# Side-chain changes in a nanobody against a bacterial YbhB/YbcL protein

The surface this nanobody covers is made almost entirely of loops, with prolines and other nonpolar residues alongside several charged side chains. It belongs to a bacterial Raf kinase inhibitor-like protein of the YbhB/YbcL family.

Target: MSLQLTSTSFEAGGEIPRRHTCEGEDLSPPLAWTGVPEGTESFALIVDDPDAPDPRAPRMTWVHWVLYDLPADVRELPEGVRTLPPGTREGKNDWRRTGYGGPCPPIGRHRYVHKLYALDAVLGDLGTPTKAELEAAMKGHVLARAELVGTYRKSAR

Starting nanobody: QVQLVESGGGLVQAGGSLRLSCAASGFTDPIIYMWWYRQAPGKEREWVAAIISPIDLPWYADSVKGRFTISRDNAKNTVYLQMNSLKPEDTAVYYCNVEAIPRGGGLRDYWGQGTQVTVSA

In silico complex, binder last:
């Protein structure tokens, strides 16, 4: 069975509720996954926005959340997770901090791509890696990948 | 106390240049966006340029691309708008706007009082 990532807060391609965004409480969405490959030793999660700053003229991908070494027996993260599963490590988002930062698109409706990776290894302490550093460390270890895309547009000003 | 102070407006002939400044102070929450807006008499307020903090990525409205440049002094939370090749249709009150996110969410935005730019034919 293939790896699948879902949220109880939004459907694939659907709008992310305000409580998960800069206009609300900035709480991480609840995430759950199924179809974990045999041999999985850990998971990594990367959430990013390829549409920054404007989806009609994107210029960069903005990183919202970086997690790695999620334990192999974990199948979900609760909404607004504060105490991560034991062993889980954090990387740096593009606000130069750890943890989740919610959608806050300056112009237009952006996509927020939640990427889950099942890995055949526990990566160990990389410090607080960027997305790029985590991706380099995952190279050769990825058993499966799943995506969940949500969208958001800030309220009109 | 949060303050946004614009300066650098004035009267200039068409084809001329002005440099606007916006000094942001008193912020305890991370700033994520700094904007320049303008409002001409009888028109809606419109954005002209912005910069994403902390990476300082600039972007511009089509009407000002190639003529206006936004920049930031990272140490001072000061944003600049260099306005070149000015046209009479650039005449407006120019406003600085800053968006910041408190811990726990709830995006806040702040406006300066504005600075008048007048471009004569």
């Amino acid at each position: 069975m293939s790896l699948q990532l879902t949220s109880t807060s939004f459907e694939a391609g659907g709008e992310i509720p305000r409580r998960h965004t800069c206009e609300g409480e900035d709480l991480s969405p609840p995430l759950a996954w199924t179809g974990v490959p045999e041999g999985t030793e850990s998971f990594a999660l990367i959430v990013d926005d390829p549409d920054a700053p404007d989806p009609r003229a994107p210029r960069m991908t903005w990183v919202h959340w970086v997690l790695y070494d999620l334990p192999a027996d974990v199948r979900e993260l609760p909404e607004g997770v504060r105490t991560l599963p034991p062993g889980t490590r954090e990387g740096k988002n593009d606000w130069r901090r750890t943890g989740y930062g919610g959608p806050c698109p300056p112009i237009g409706r952006h996509r927020y791509v939640h990427k889950l990776y099942a890995l055949d290894a526990v990566l160990g302490d990389l410090g607080t890696p960027t997305k790029a550093e985590l991706e380099a460390a995952m190279k050769g270890h990825v058993l499966a990948r799943a995506e969940l895309v949500g969208t958001y547009r800030k309220s009109a000003r | 106390q949060v303050q946004l102070v614009e300066s650098g407006g004035g009267l200039v002939q068409a084809g001329g240049s002005l440099r606007l400044s916006c000094a942001a102070s008193g912020f305890t929450d991370p700033i994520i966006y700094m904007w320049w807006y303008r409002q001409a008499p009888g028109k809606e307020r419109e954005w002209v340029a912005a910069i994403i903090s902390p990476i300082d990525l600039p972007w511009y409205a089509d009407s000002v691309k190639g003529r206006f440049t936004i920049s930031r002094d990272n140490a001072k939370n000061t944003v600049y708008l260099q306005m070149n090749s000015l046209k009479p249709e650039d005449t407006a009150v120019y406003y600085c706007n800053v968006e910041a996110i408190p811990r726990g969410g709830g995006l806040r935005d702040y406006w300066g009082q504005g600075t008048q730019v007048t471009v004569s034919a």

Numbering runs sequentially along each chain, with no antibody scheme. The binder's CDR1 lies against target C104, P106 and I107, its CDR2 reaches target P53, R59, M60 and W62, and its CDR3 meets target C22, G24, K154 and R157.

All structures and outcomes here come from computer prediction rather than measurement. Each mutant is built on the running best and compared with it, and every change is in the binder.

## I52L, I55W and I101A

Binder I52 and I55 both rest on target W62, with I55 also touching M60, while binder I101 meets target C22. This mutant is predicted to weaken binding greatly. It has no reliable placement, so contacts cannot show whether added bulk in CDR2 or lost bulk in CDR3 is responsible.

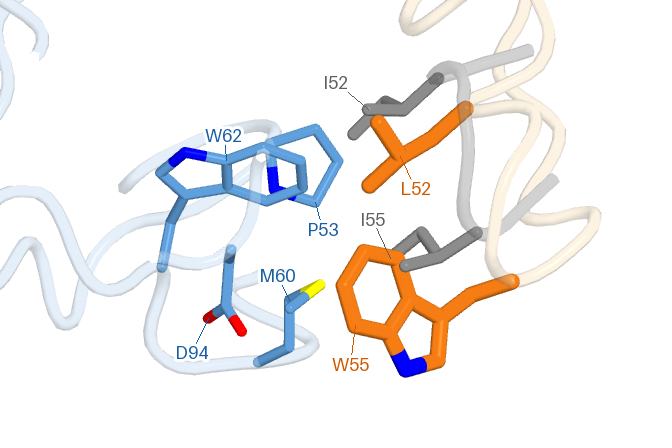
I55W and I52L near target P53, M60, W62 and D94, with old side chains gray, new ones orange and target residues blue. Each close-up shows one of several predicted models, with close polar atoms joined by dashes; only those that persist from model to model count as bonds in the text.

## I32L and D109S

In CDR1, I32 touches target C104, and in CDR3, D109 forms a salt bridge with target R157. Together the changes are predicted to strengthen binding, and both enter the running best.

L32 keeps the C104 contact, S109 only grazes R157, and binder W35 now lies against that arginine. Binder P54 loosens from target R96. Better packing may outweigh the lost salt bridge, but neither change is tested alone.

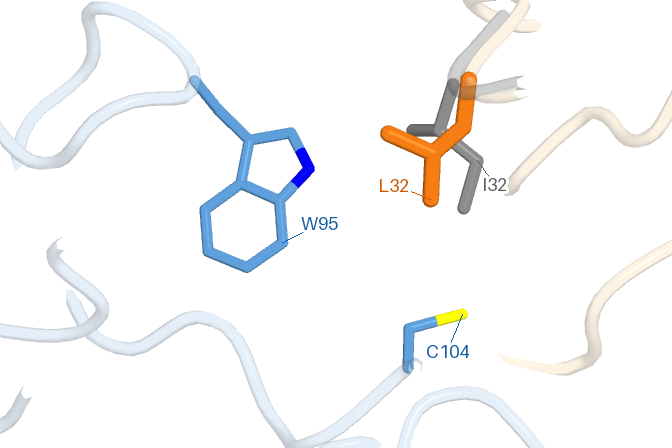
I32L beside target W95 and C104.

## Y33F, I52L and L57V

Binder Y33 hydrogen-bonds to the backbone of target C104 and leans on P106. In CDR2, I52 meets target W62, and L57 spans target R59 and M60. Binding is predicted to weaken sharply.

F33 still touches the same loop but lacks the hydroxyl for the hydrogen bond. L52 keeps W62, the shorter V57 loses R59, and binder W35 slips off target I107. These losses plausibly add up.

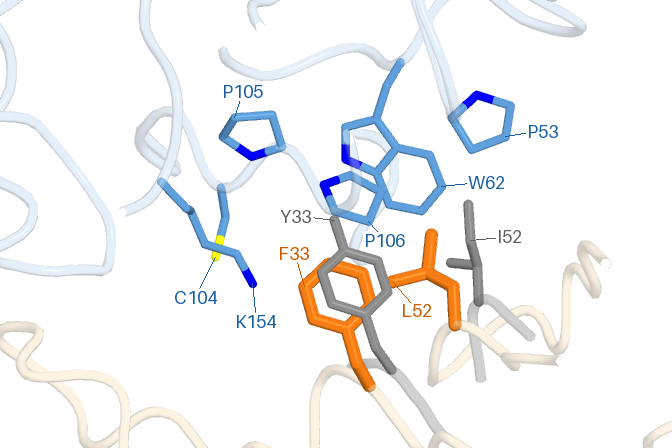
Y33F and I52L with target W62, C104 and P106.

## P54A and S109D

Binder P54 only brushes target R96, as binder S109 does target R157. The pair of changes is predicted to weaken binding. Both new residues stay at the fringe, and D109 does not recover its salt bridge. The contacts leave this unexplained, though losing proline could loosen CDR2.

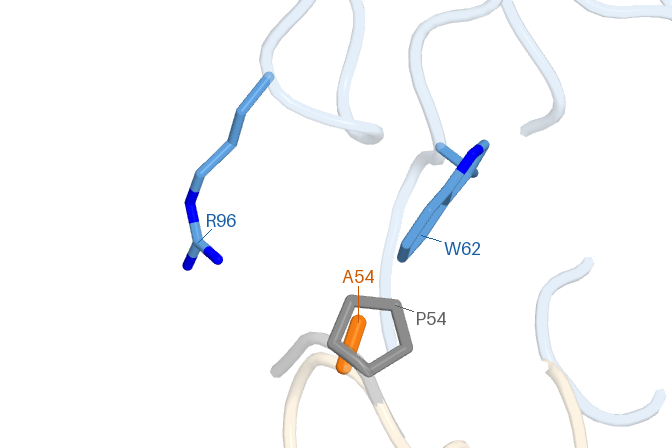
P54A near target W62 and R96.

## G106S, L107S and S109A

In CDR3, G106 makes backbone hydrogen bonds to target C22 and G24. L107 bonds to the C22 backbone too, and nestles among target C22, C104 and K154, while S109 skims R157. The prediction is that binding weakens greatly.

S106 bonds to G24 but not C22, S107 retains only C22, and A109 has no lasting contact. Binder I101 shifts from target C22 to C104. Serine is probably too small and polar to replace the leucine.

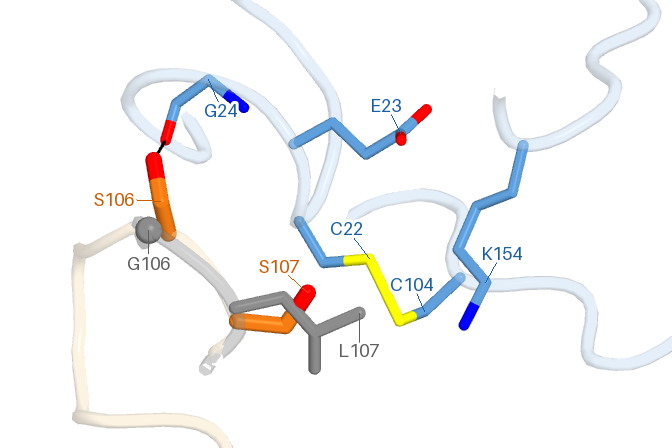
L107S and G106S with target C22, G24, C104 and K154.

## Y33N, I52H and W59F

Binder Y33 holds target C104 and P106, binder I52 touches target W62, and binder W59 covers target P53, P106 and I107. These changes are predicted to weaken binding by a wide margin.

F59 keeps its partners and H52 touches W62 and P106, but N33 merely grazes target K154, and binder W35 leaves target R157. Losing the tyrosine's ring and hydrogen bond seems the likeliest cost.

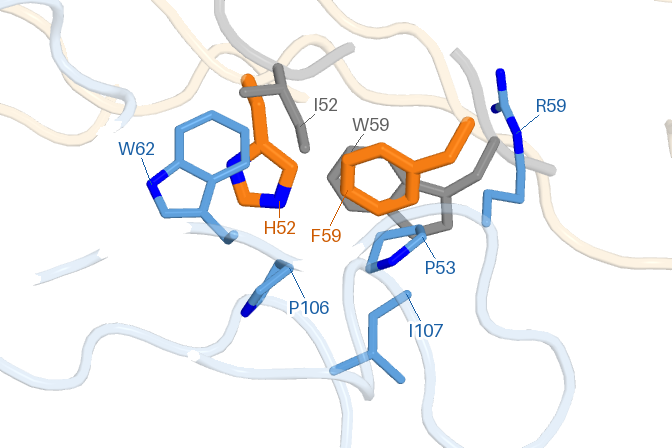
W59F and I52H against target P53, W62, P106 and I107.

## E99D, I101L and G105Y

In CDR3, E99 forms salt bridges with target K154 and R157, I101 touches target C22, and G105 hovers by the loop containing C22. A large weakening of binding is predicted.

The shorter D99 reaches only R157. L101 keeps C22 and Y105 hardly touches target G24. Binder G106 loses its backbone bonds and binder W35 leaves R157, though binder L57 gains target P53. Both a shortened acid and a disturbed CDR3 turn could contribute.

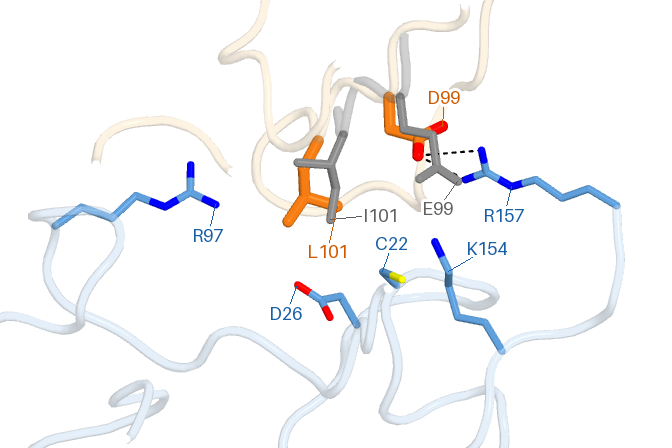
E99D and I101L with target C22, K154 and R157.

## I55Y, P58T and L107E

Binder I55 sits on target M60 and W62, the backbone of binder P58 bonds to target R59, and binder L107 contacts target C22, C104 and K154. This mutant is predicted to weaken binding severely.

Yet Y55 adds a hydrogen bond to target D94, T58 keeps the backbone bond, and E107 forms salt bridges with K154 and R157. However, E107 also loses C104 and approaches the like-charged target E23. New polar contacts may not repay that repulsion and the cost of taking a charge out of water.

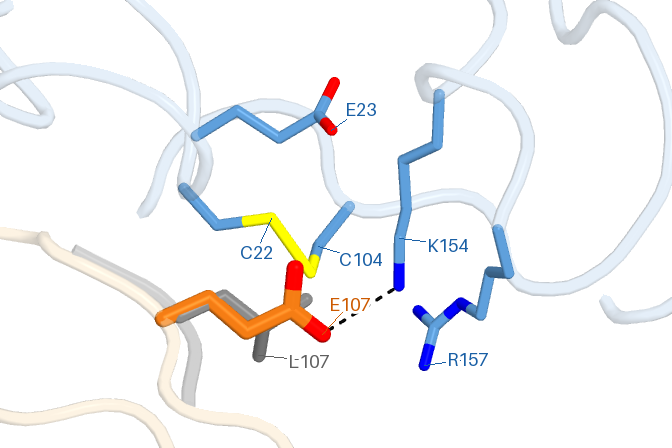
L107E among target C22, E23, C104, K154 and R157.

## I52T, P54F and G106K

Binder I52 rests on target W62, binder P54 skims target R96, and binder G106 bonds to target C22 and G24. Binding is predicted to weaken.

F54 gains target W95 and a backbone bond to R96, and binder L57 reaches target P53. Against that, T52 loses W62, and K106 touches G24 without the backbone bonds. The turn may need a conformation that glycine adopts most easily.

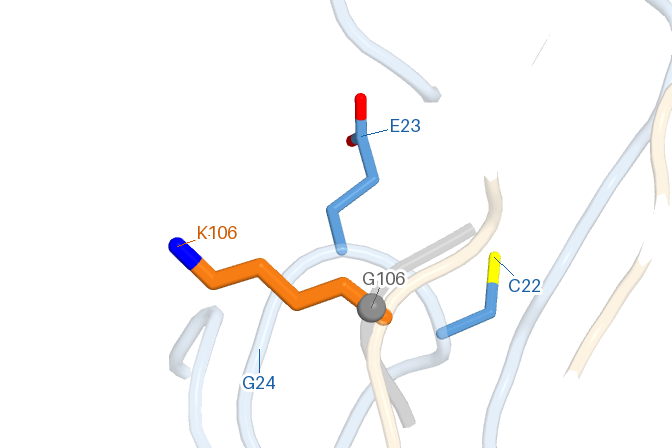
G106K beside target C22, E23 and G24.

## P54E, L57R and S109G

Binder L57 lies across target R59 and M60, while binder P54 and S109 make glancing contact with target R96 and R157, respectively. The changes are predicted to weaken binding greatly, and no dependable complex emerges. Repulsion between the new arginine and target R59 is one possibility.

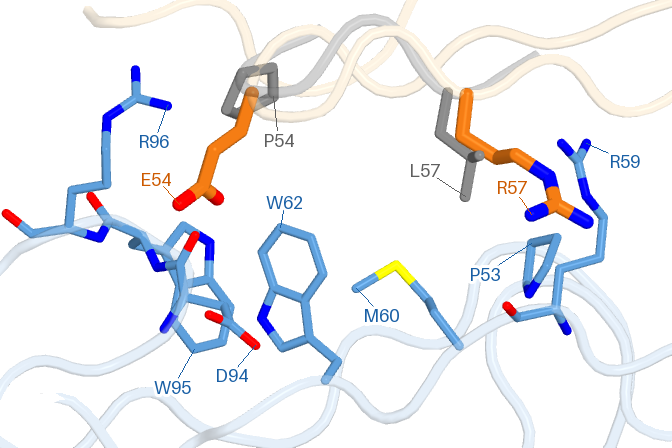
L57R and P54E overlaid on the running best's pose, near target R59, M60, W62 and R96.

## Y33E, I52L and I55A

Binder Y33 engages target C104 and P106. Binder I52 and I55 share target W62, and I55 also meets M60. Here binding is predicted to weaken drastically, with the nanobody's position left uncertain. Removing nonpolar surface from both CDR1 and CDR2 is a plausible cause.

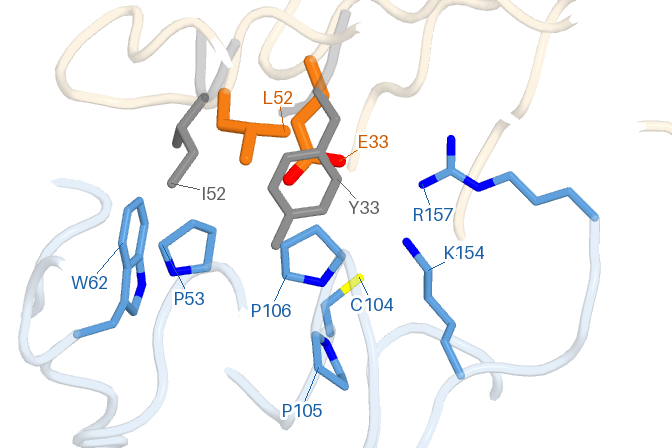
Y33E and I52L with target W62, C104, P106 and K154.

## L57K and E99N

Binder L57 contacts target R59 and M60, and binder E99 pairs with target K154 and R157. Replacing both is predicted to weaken binding greatly. There is no trustworthy pose to inspect, but adding a positive charge and removing a negative one probably suits these basic patches poorly.

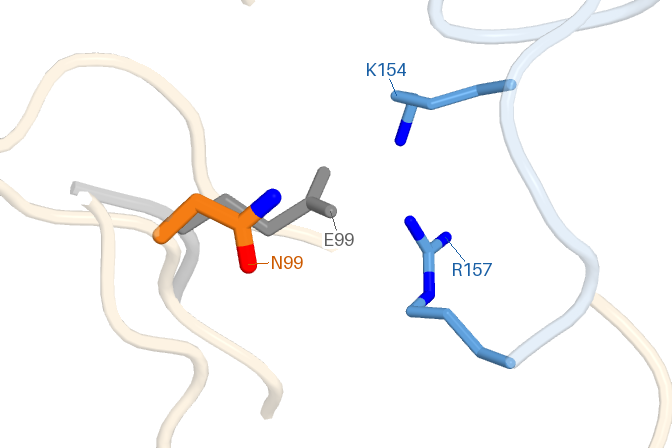
E99N overlaid on the running best's pose, beside target K154 and R157.

## P30M, D56N and I101L

Neither P30 in CDR1 nor D56 in CDR2 touches the target consistently, while I101 in CDR3 meets target C22. This mutant is predicted to strengthen binding and becomes the running best.

M30 now reaches target W95, L101 keeps C22, and N56 stays out of contact. A flexible methionine against an aromatic ring is an appealing explanation, although the other changes may contribute.

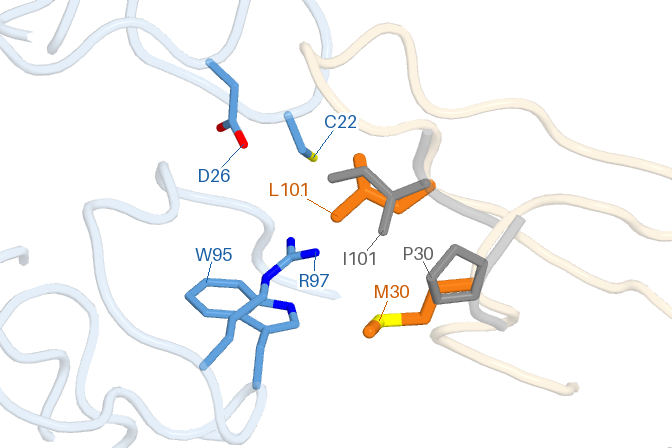
I101L and P30M with target C22, D26, W95 and R97.

## P54K, G105D and L107P

Binder P54 now has no regular partner, binder G105 skirts target C22, G24, E25 and D26, and binder L107 holds target C22, C104 and K154. Predicted binding weakens sharply, and the complex cannot be modelled with confidence.

Proline lacks a backbone NH to donate a hydrogen bond, and D105 would face an acidic loop. Either could disrupt CDR3's fit.

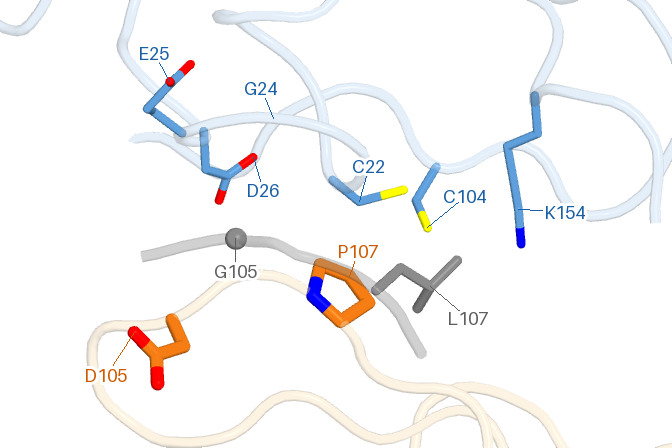
L107P and G105D near target C22, G24, E25, D26 and C104.

## E99F and R103N

In CDR3, E99 bridges target K154 and R157, and R103 lies against target R97 despite their like charges. The mutant is predicted to weaken binding greatly and yields no convincing pose. Phenylalanine cannot make the salt bridges, which likely outweighs any relief of repulsion at R97.

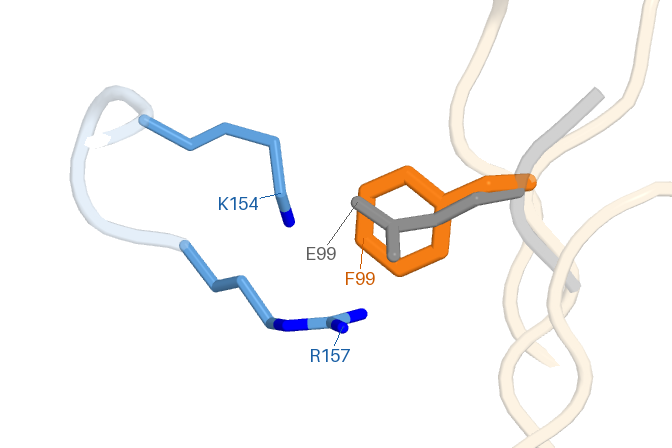
E99F overlaid on the running best's pose, next to target K154 and R157.

## S53A, I55V and S109D

Binder S53 has no stable contact, binder I55 touches target M60 and W62, and binder S109 grazes target R157. Binding is predicted to strengthen, so all three changes carry forward.

V55 keeps only W62, A53 remains out of contact, and D109 still hardly meets R157. Elsewhere, binder L101 gains target W95. The changed residues' contacts do not explain the gain, which may reflect a subtle resettling of the loops.

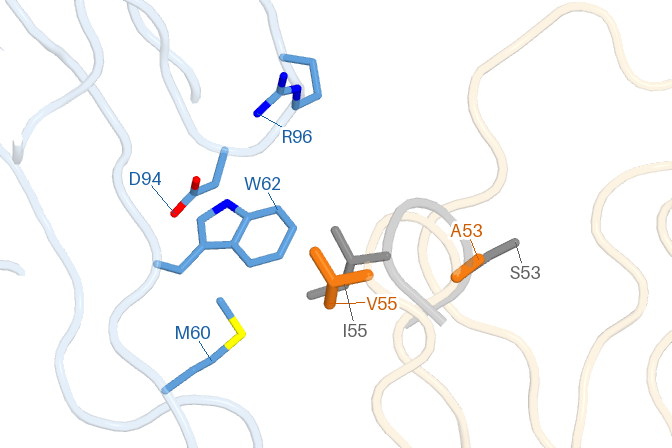
I55V and S53A near target M60, W62, D94 and R96.

## I52V, G105S and G106Y

Binder I52 now touches target P53 and W62. In CDR3, G105 skims the acidic loop and G106 bonds to the backbone of target C22 and G24. These changes are predicted to weaken binding.

V52 loses P53, which binder L57 picks up, and S105 stays peripheral. Y106 leans on target E23 but gives up the backbone bonds, again suggesting that glycine suits this position.

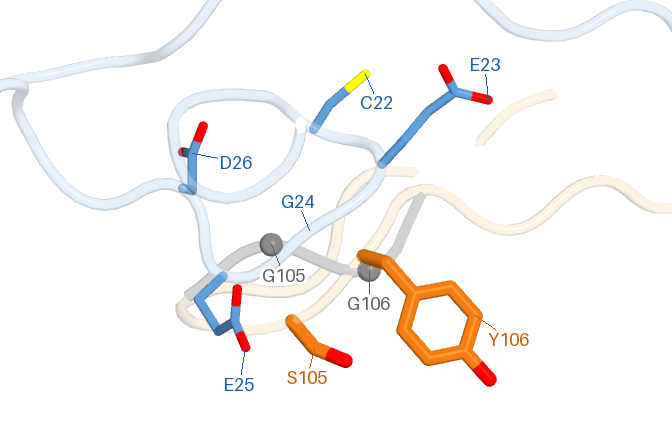
G106Y and G105S along target C22, E23, G24, E25 and D26.

## The overall best design

The best design carries P30M, I32L, S53A, I55V, D56N and I101L, with position 109 back at its original aspartate. Together these changes are predicted to strengthen binding greatly over the start, and the interface is modelled with confidence.

Final nanobody: QVQLVESGGGLVQAGGSLRLSCAASGFTDMILYMWWYRQAPGKEREWVAAIIAPVNLPWYADSVKGRFTISRDNAKNTVYLQMNSLKPEDTAVYYCNVEALPRGGGLRDYWGQGTQVTVSA

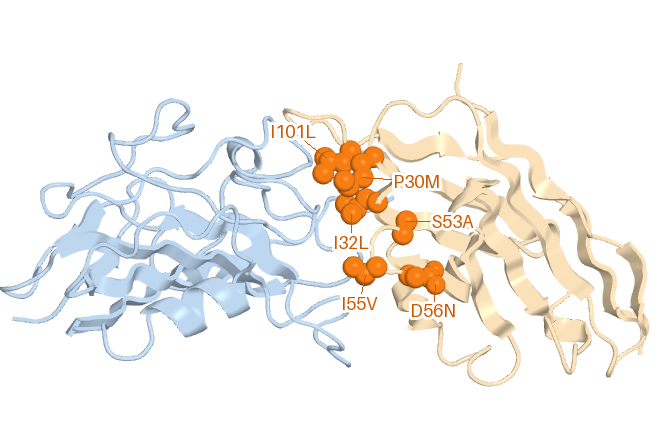
The whole final complex, with the target pale blue, the binder pale orange and side chains that differ from the start as orange spheres.

## What this target wants from a binder

Because every mutant combines changes, preferences at single positions are inferences. In CDR3, the predictions favor a glutamate at 99, long enough to reach both target K154 and R157. They also favor glycine at 106 for backbone pairing with target C22 and G24, and leucine at 107 against target C22, C104 and K154.

In CDR1, they favor tyrosine at 33, offering a ring to target P106 and a hydroxyl to the C104 backbone. In CDR2, moderate aliphatic side chains at 52, 55 and 57 suit the patch around target M60 and W62. The best design also sets binder M30, L32 and L101 against target W95, C104 and C22, and binder W35, W47 and W59 around target P106 and I107. Binder position 109 shows no consistent preference.

The predictions argue against shortening or neutralizing binder E99, replacing Y33 or G106, putting a positive charge at 57, or placing a polar residue or proline at 107. They favor modest, mostly nonpolar adjustments that leave these central contacts intact.